# Substitutions in a minibinder against a RimI-like acetylase

The binder covers a surface of helices and loops, where acidic side chains lie beside aromatic ones, on the ribosomal protein S18 acetylase RimI-like enzyme from Actinomycetes.

Target sequence: MTDVVDLRPITDDDATLLVVATAGNLSWSGQHFTEADVRTRPEFRHYTRLVGSRGDFGFVALRAGVPVGVGWALFLPADDPGYGFVDGAIPEISLWVRADARGSGVGRMLLRRLQHEAVLKRIPKLSLSVEEGNRAARLYAAEGFVPVVGREDDGVMLWSGEAAVGTPRSR

Starting binder, 84 residues: MSRNIEAVVDGYRIRLLSLEPEPYYAKARLYVEDPDGNEKVVVARVLPDGERYLMPQVVRVIRGDKAVTPAMRAAIGEFVDRYL

Co-folded model of the target and the binder:
């Protein structure tokens, strides 16, 4: 019972969680990026707020009412791009799971929920940036994200919700 | 604009190969040779701070073994902090 993970939409009350998640994502390899860095640097701060009128969306993962992860999608504009920016019509996603909840499927659950929401909202593509060696890259690849040609050095990957049409059969 | 910066930091030989600006950072291509002589080329984001850079994040290994150890990351961090 207490191990059930529920998802709910992100609200304005989650602003601090997004700061924590952003700092955690920046610090995945042991480098220390602080919440103060996230709040003060514009290249980090724009990850910490959803703008509903822009079409941004996201979900909090809860275990027994306690946040254990968050996944969100931001339509950052070309003049204020994120690390995974491809185009203004393609939202960039971020995914964070609290260290004590990693390896339990929460990250995959959040990612699939974002992809499902994109389909419901008729958003055909999602983008992200992931650093080499970050284990999340394996999750993204397993869930259909592929590197973007010409953006490999930026760690940019793209997911398309459209099914392949007329795929030739292997002989 | 070639910058011929090379140093040894904690036994790692590090050379700046290129530095290409982006909207919120620059992409630094770094040659890295570990204390055992194993060579690597990485792409790192470096964050501007006035006329200097700091806080590198290794994004990709473009030549050599893909593993980037905590010791190598620390050496890259000190290289950027001291020389970029």
């Amino acid at each position: 019972m207490t191990d059930v993970v529920d998802l709910r939409p992100i609200t304005d009350d989650d602003a601090t969680l997004l700061v924590v998640a952003t700092a955690g994502n920046l610090s995945w390899s042991g480098q220390h990026f602080t919440e103060a860095d996230v709040r003060t640097r514009p290249e980090f701060r724009h990850y910490t707020r959803l703008v509903g009128s822009r079409g941004d969306f996201g979900f909090v993962a809860l275990r027994a009412g306690v946040p254990v992860g968050v996944g969100w999608a931001l339509f950052l504009p070309a003049d204020d791009p994120g690390y995974g920016f491809v185009d203004g019509a393609i939202p960039e996603i971020s995914l964070w799971v609290r260290a004590d909840a990693r390896g339990s499927g929460v990250g995959r659950m959040l990612l699939r929920r974002l992809q499902h929401e994109a389909v419901l909202k008729r958003i055909p593509k999602l983008s992200l940036s992931v650093e080499e060696g970050n284990r999340a890259a394996r999750l993204y690849a397993a869930e259909g994200f592929v590197p973007v040609v010409g953006r490999e050095d930026d760690g940019v990957m793209l997911w398309s919700g459209e099914a392949a049409v007329g795929t030739p059969r292997s002989r | 604009m070639s910058r011929n910066i090379e140093a040894v930091v904690d036994g790692y030989r590090i050379r700046l190969l290129s530095l290409e600006p982006e909207p919120y950072y620059a992409k630094a291509r770094l040659y890295v040779e570990d204390p055992d002589g194993n060579e690597k080329v990485v792409v790192a984001r470096v964050l501007p701070d006035g006329e200097r850079y700091l806080m590198p994040q290794v994004v990709r290994v473009i030549r050599g073994d893909k593993a980037v150890t905590p010791a190598m990351r620390a050496a890259i961090g000190e290289f950027v902090d001291r020389y970029l």

Binder strands 4 and 5 cross target F33, F44 and Y83, and a binder loop meets target D80 and P81. Binder K27, R29 and R60 pair with target D154, D153 and E132, respectively.

None of these binders has been made or assayed, so all structures and outcomes are predictions. Each variant is compared with the parent, the best design so far. Residues belong to the binder unless marked as the target's.

## Y to R at position 25, P to L at 48, L to I at 54, V to R at 59

This variant scores far below the parent and cannot be placed reliably. In the parent, Y25 rests on target Y83 and V59 on target D154. Long, charged arginines may fit these sites poorly.

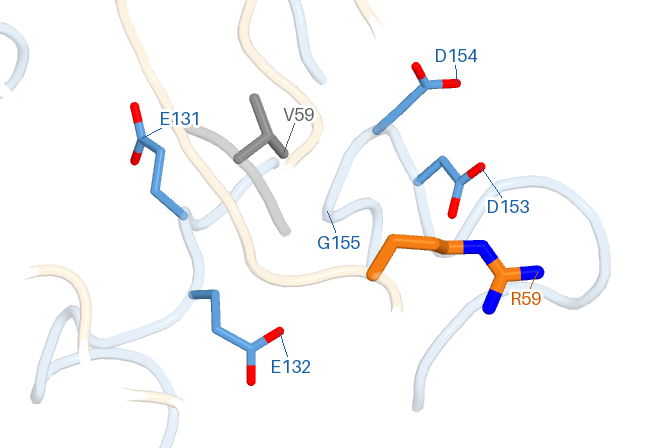
V to R at position 59, overlaid on the parent's pose near target E132 and D154, with the old side chain gray, the new orange and the target blue. These views use one predicted model apiece and draw its polar contacts as dashes; a bond that most other predictions lack is treated as absent in the text.

## Y to F at position 25, P to L at 56, Q to W at 57, V to S at 59

The variant is predicted to bind worse and is dropped. On strand 5, L56 reaches target F33, F44 and Y83, but W57 trades a hydrogen bond to target E131 for packing. R45 and R60 lose salt bridges, and these polar losses may outweigh the gain.

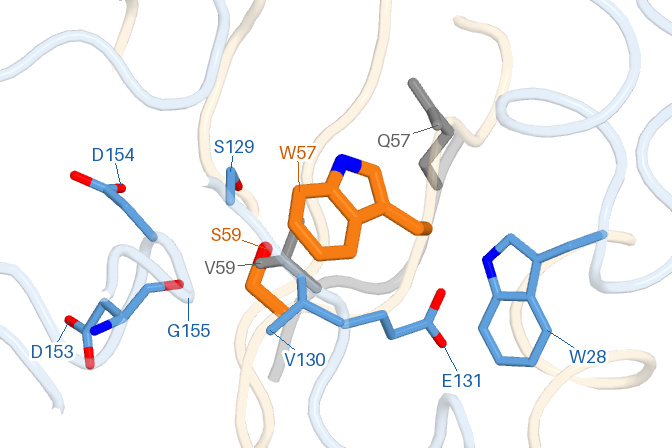
Q to W at position 57 and V to S at 59, near target E131 and D153.

## M to I at position 55, P to L at 56, P to D at 70

This combination scores above the parent and replaces it. Where P56 offers a backbone hydrogen bond to target Q31, L56 nestles against target F33, F44 and Y83. I55 makes little contact and D70 no steady contact, while D49 gains a salt bridge to target R41. Covering the aromatic patch with leucine plausibly helps, although no variant isolates it.

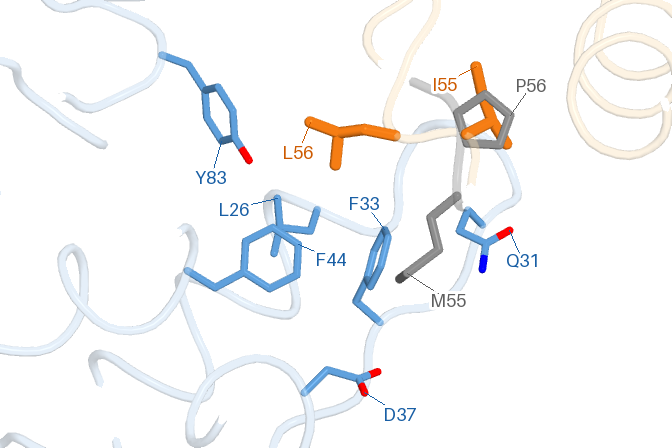
P to L at position 56 and M to I at 55, near target F33, F44 and Y83.

## Y to Q at position 24, D to E at 49, R to W at 73

A much weaker binder is expected, so the parent stays. In the loop, Q24 still hydrogen-bonds to target D80 but loses tyrosine's packing on target P42 and D80. E49 keeps the salt bridge to target R41, though P48 loses its backbone bond there. W73 shifts from target S29 to target G30 and Q31.

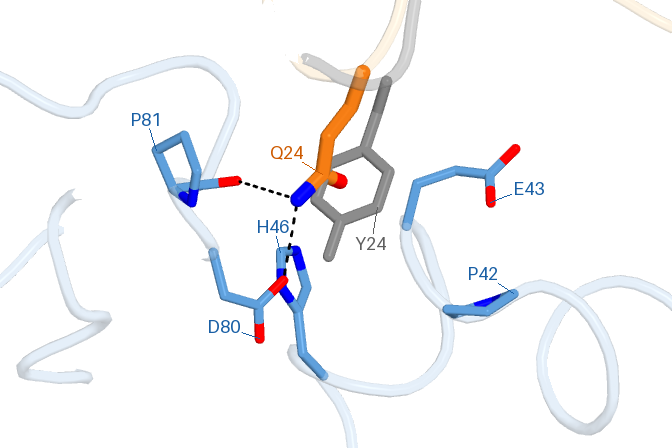
Y to Q at position 24, near target P42, E43 and D80.

## Y to I at position 25, K to N at 27, R to K at 45

By the model, this variant is far less likely to bind, and its placement is uncertain. The parent's R45, on strand 4, hydrogen-bonds to target S129 and the backbones of target Y83 and D154. Lysine probably cannot reproduce that network, and neutral N27 cannot form a salt bridge.

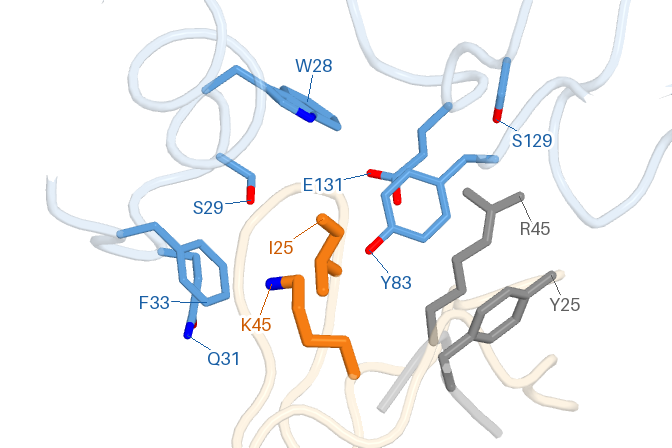
R to K at position 45 and Y to I at 25, near target Y83 and S129.

## Y to K at position 24, P to A at 48

This pair is expected to hurt greatly. A48 preserves the backbone bond to target R41. K24 gains a salt bridge to target D80 but leaves target P42 and E43, suggesting that charge is a poor replacement for the ring's packing.

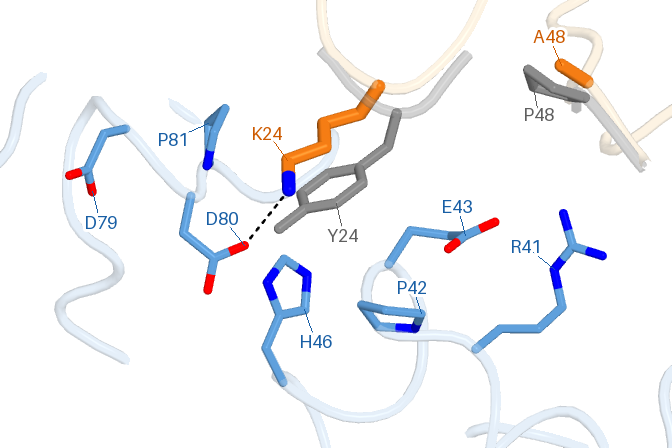
Y to K at position 24 and P to A at 48, near target R41 and D80.

## L to V at position 47, L to E at 54

The result scores far below the parent. The shorter V47, on strand 4, loses leucine's packing against target F33 and F44. E54 pairs with target R41, but D49 stops doing so, so the new charge may add little.

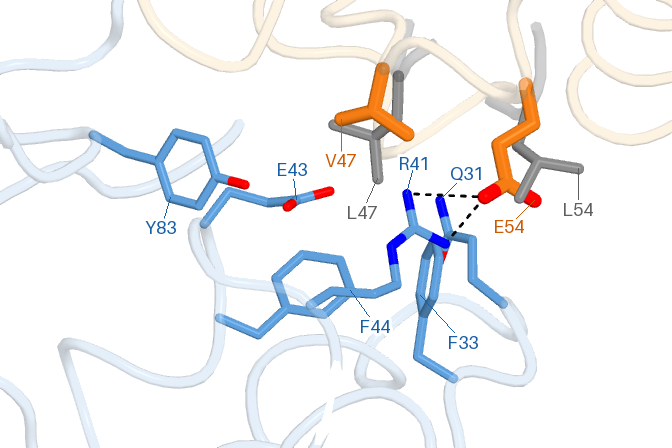
L to V at position 47 and L to E at 54, near target F33, R41 and F44.

## Y to N at position 24, R to K at 29, V to F at 43, P to D at 48

Predicted binding is much worse, with no dependable structure to explain it. Losing the Y24 ring may contribute, as may disturbing R29 and V43, which meet target D153 in the parent.

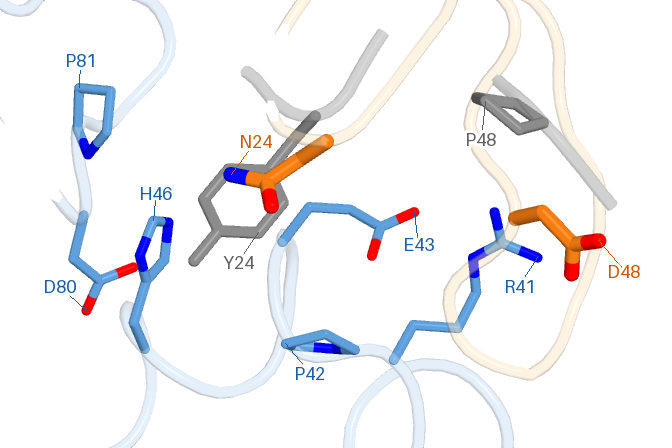
Y to N at position 24 and P to D at 48, overlaid on the parent's pose near target R41 and D80.

## Y to W at position 25, R to P at 45, L to H at 47

This variant also falls far below the parent and lacks a reliable pose. Proline removes arginine's hydrogen-bonding side chain and may distort strand 4, while histidine brings polarity to a hydrophobic contact.

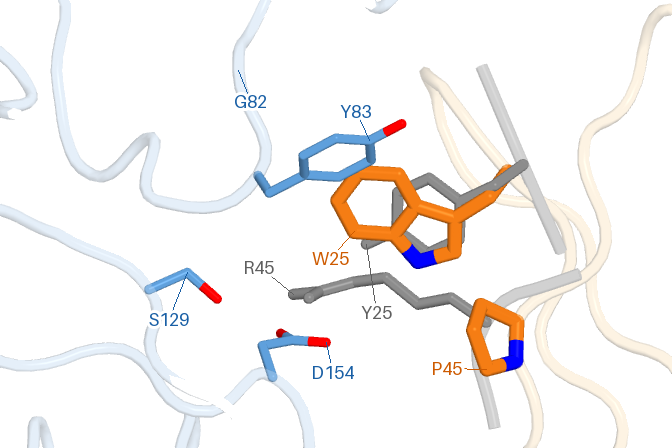
Y to W at position 25 and R to P at 45, overlaid on the parent's pose near target Y83 and S129.

## R to L at position 45, L to Y at 47, D to E at 49, V to N at 61

The model finds binding far less likely and settles on no clear arrangement. Leucine cannot supply the side-chain hydrogen bonds of R45, and Y47 may be too large beside target F44.

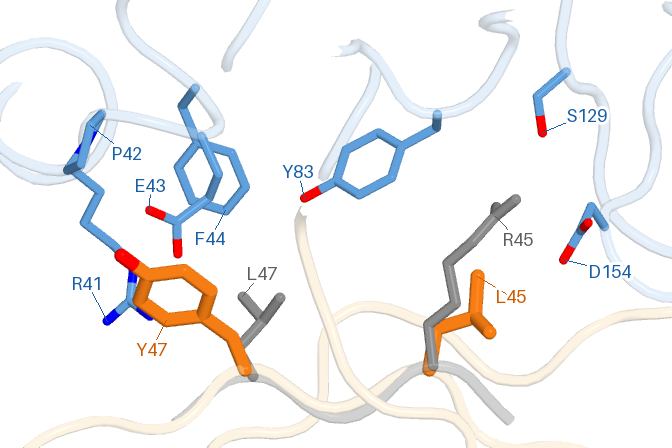
L to Y at position 47 and R to L at 45, overlaid on the parent's pose near target F44 and Y83.

## P to E at position 23, Y to H at 24, K to E at 27

These substitutions are expected to hurt severely, and the new contacts are uncertain. E27 reverses the charge facing target D154, and E23 adds an acid near target D80, so repulsion is plausible.

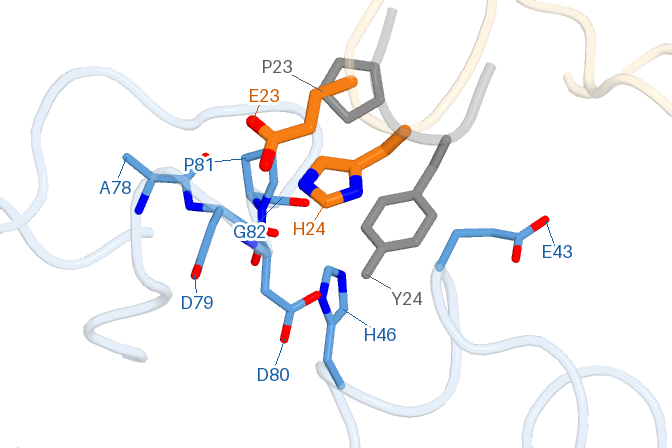
Y to H at position 24 and P to E at 23, overlaid on the parent's pose near target D80 and P81.

## I to T at position 55, L to V at 56, I to V at 62, R to Q at 73

The variant is predicted to bind much worse. V56 no longer reaches the aromatic patch, and R45 loses its bonds to the target backbone. T55 packing on target F33 and Q73 hydrogen bonds to target S29 and Q31 apparently cannot compensate.

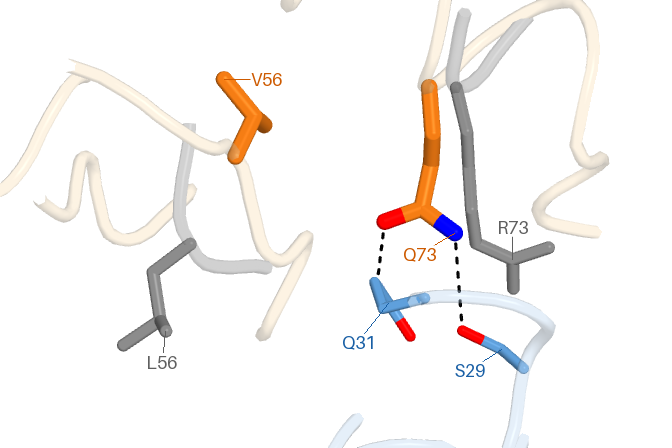
L to V at position 56 and R to Q at 73, near target S29 and Q31, with the parent overlaid on the new pose.

## Y to V at position 24, V to R at 43, V to T at 58, K to F at 66

This set scores far below the parent, without a trustworthy pose. V58 and K66 only graze the target in the parent, so the lost Y24 ring or the bulky R43 is a likelier cause.

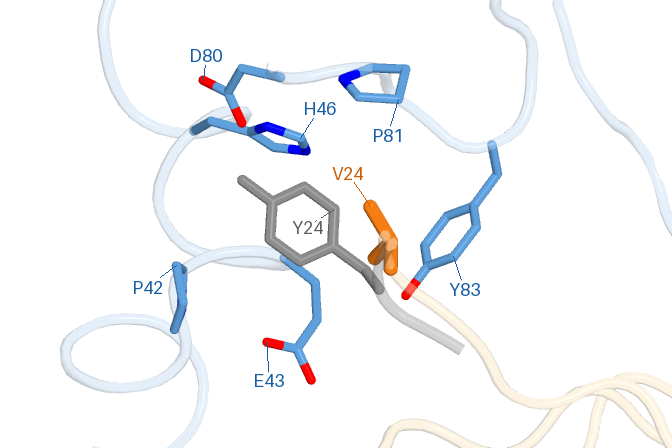
Y to V at position 24, overlaid on the parent's pose near target P42 and D80.

## P to K at position 23, D to N at 81

This variant is expected to be a stronger binder and becomes the parent. K23 exchanges proline's contact with target P81 for packing on target D79 and a hydrogen bond to its backbone. In the helix, N81 gains a hydrogen bond to target Q31, while elsewhere R60 and K66 gain salt bridges. Both substitutions make the binder more positive, which may suit this acidic surface.

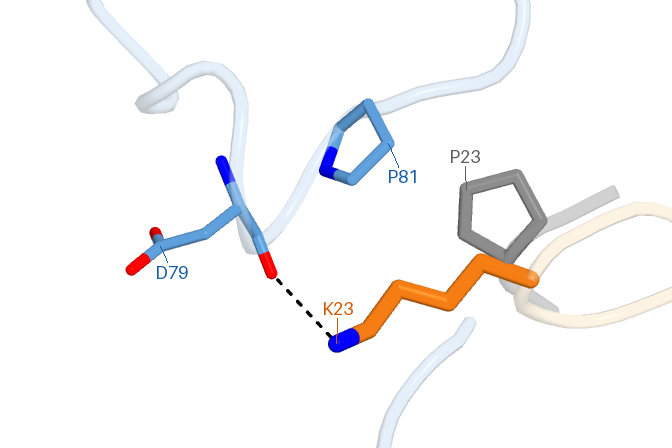
P to K at position 23, near target D79 and P81.

## K to M at position 23, Y to W at 24, V to L at 43

Binding is predicted to be much worse. M23 loses the hydrogen bond to target D79, and W24 bonds to the backbone of target P81 instead of to target D80. Packing is retained, including at position 43, so the contacts hardly explain so large a drop.

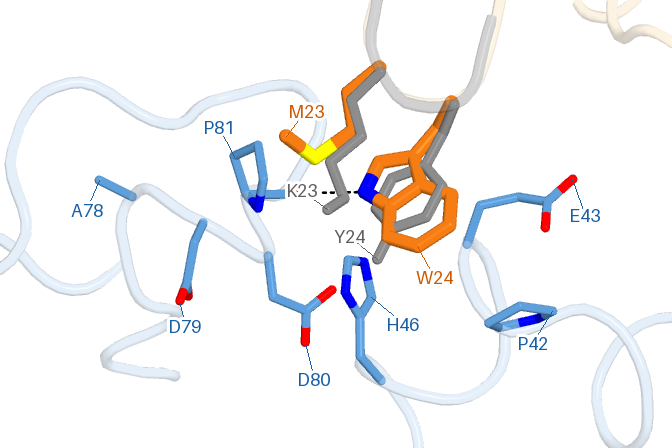
Y to W at position 24 and K to M at 23, near target D79, D80 and P81.

## K to Q at position 27, L to K at 56, K to E at 66, R to Q at 73

The variant scores far below the parent and has no convincing placement. In the parent's geometry, K56 would push a charge into the aromatic patch, while Q27 and E66 would forfeit salt bridges to target D154 and E132.

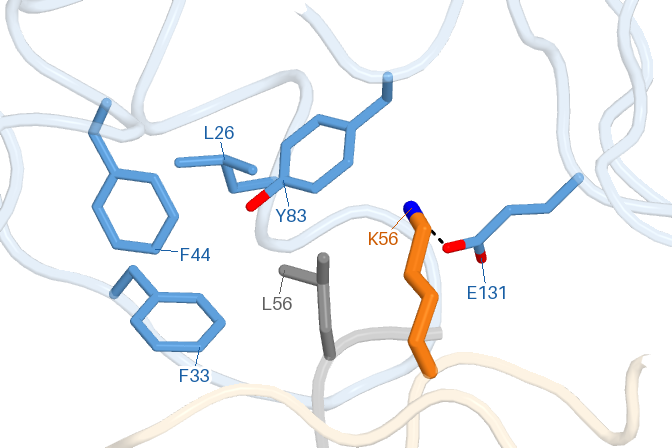
L to K at position 56, near target F33, F44 and Y83.

## K to D at position 27, L to W at 47, K to R at 66

A far weaker binder is expected, again with an unresolved pose. R66 conserves charge, but D27 may repel target D154, and W47 may crowd target F33 and F44.

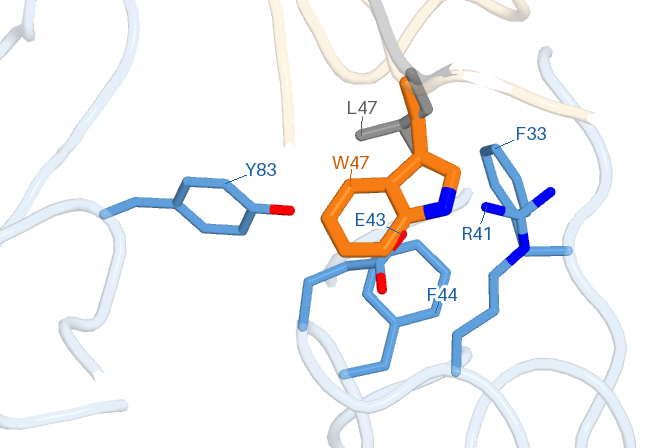
L to W at position 47, overlaid on the parent's pose near target F33 and F44.

## L to I at position 54, D to K at 65, D to N at 70, R to T at 73

Together these are expected to help, and they are kept. I54 maintains packing on target F33, while K65, N70 and T73 make little or no contact. L47 and V61 gain packing, but Q57, K66 and N81 lose polar interactions, so the contacts offer no clear explanation.

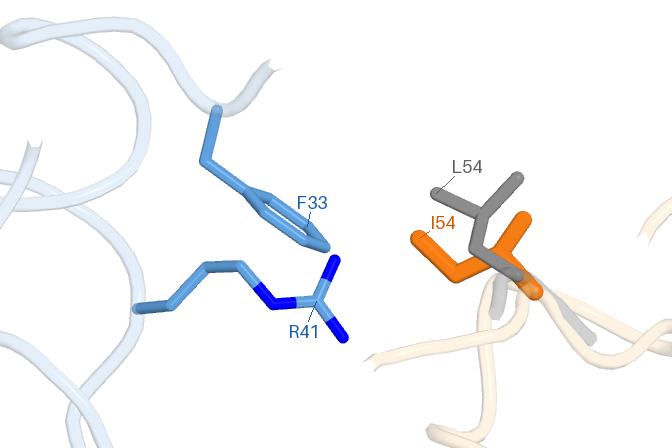
L to I at position 54, near target F33 and R41.

## The resulting design

This last variant is the best overall and scores far above the start, with a confidently predicted interface. It carries forward K23, I54, I55, L56, K65, N70, T73 and N81.

Final sequence: MSRNIEAVVDGYRIRLLSLEPEKYYAKARLYVEDPDGNEKVVVARVLPDGERYIILQVVRVIRGKKAVTNAMTAAIGEFVNRYL

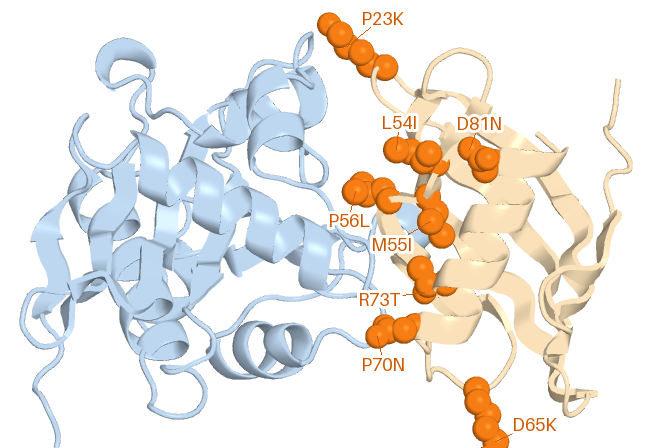
The final complex, with the target pale blue, the binder pale orange and substituted side chains as orange spheres.

## What this target wants from a binder

Because substitutions come in groups, preferences at single positions are inferences. The predictions favor leucines at binder positions 47 and 56 against the aromatic patch of target F33, F44 and Y83. They also favor tyrosine at 24, which combines ring packing with a hydrogen bond to target D80, and arginine at 45 for its hydrogen-bond network.

Around this center, they favor complementary charges: K27, R29 and R60 facing target D153 and D154, and D49 facing target R41. They disfavor replacing Y24 or R45, even conservatively, removing the positive charge at 27, shrinking or enlarging L47, and placing a shorter or charged side chain in place of L56.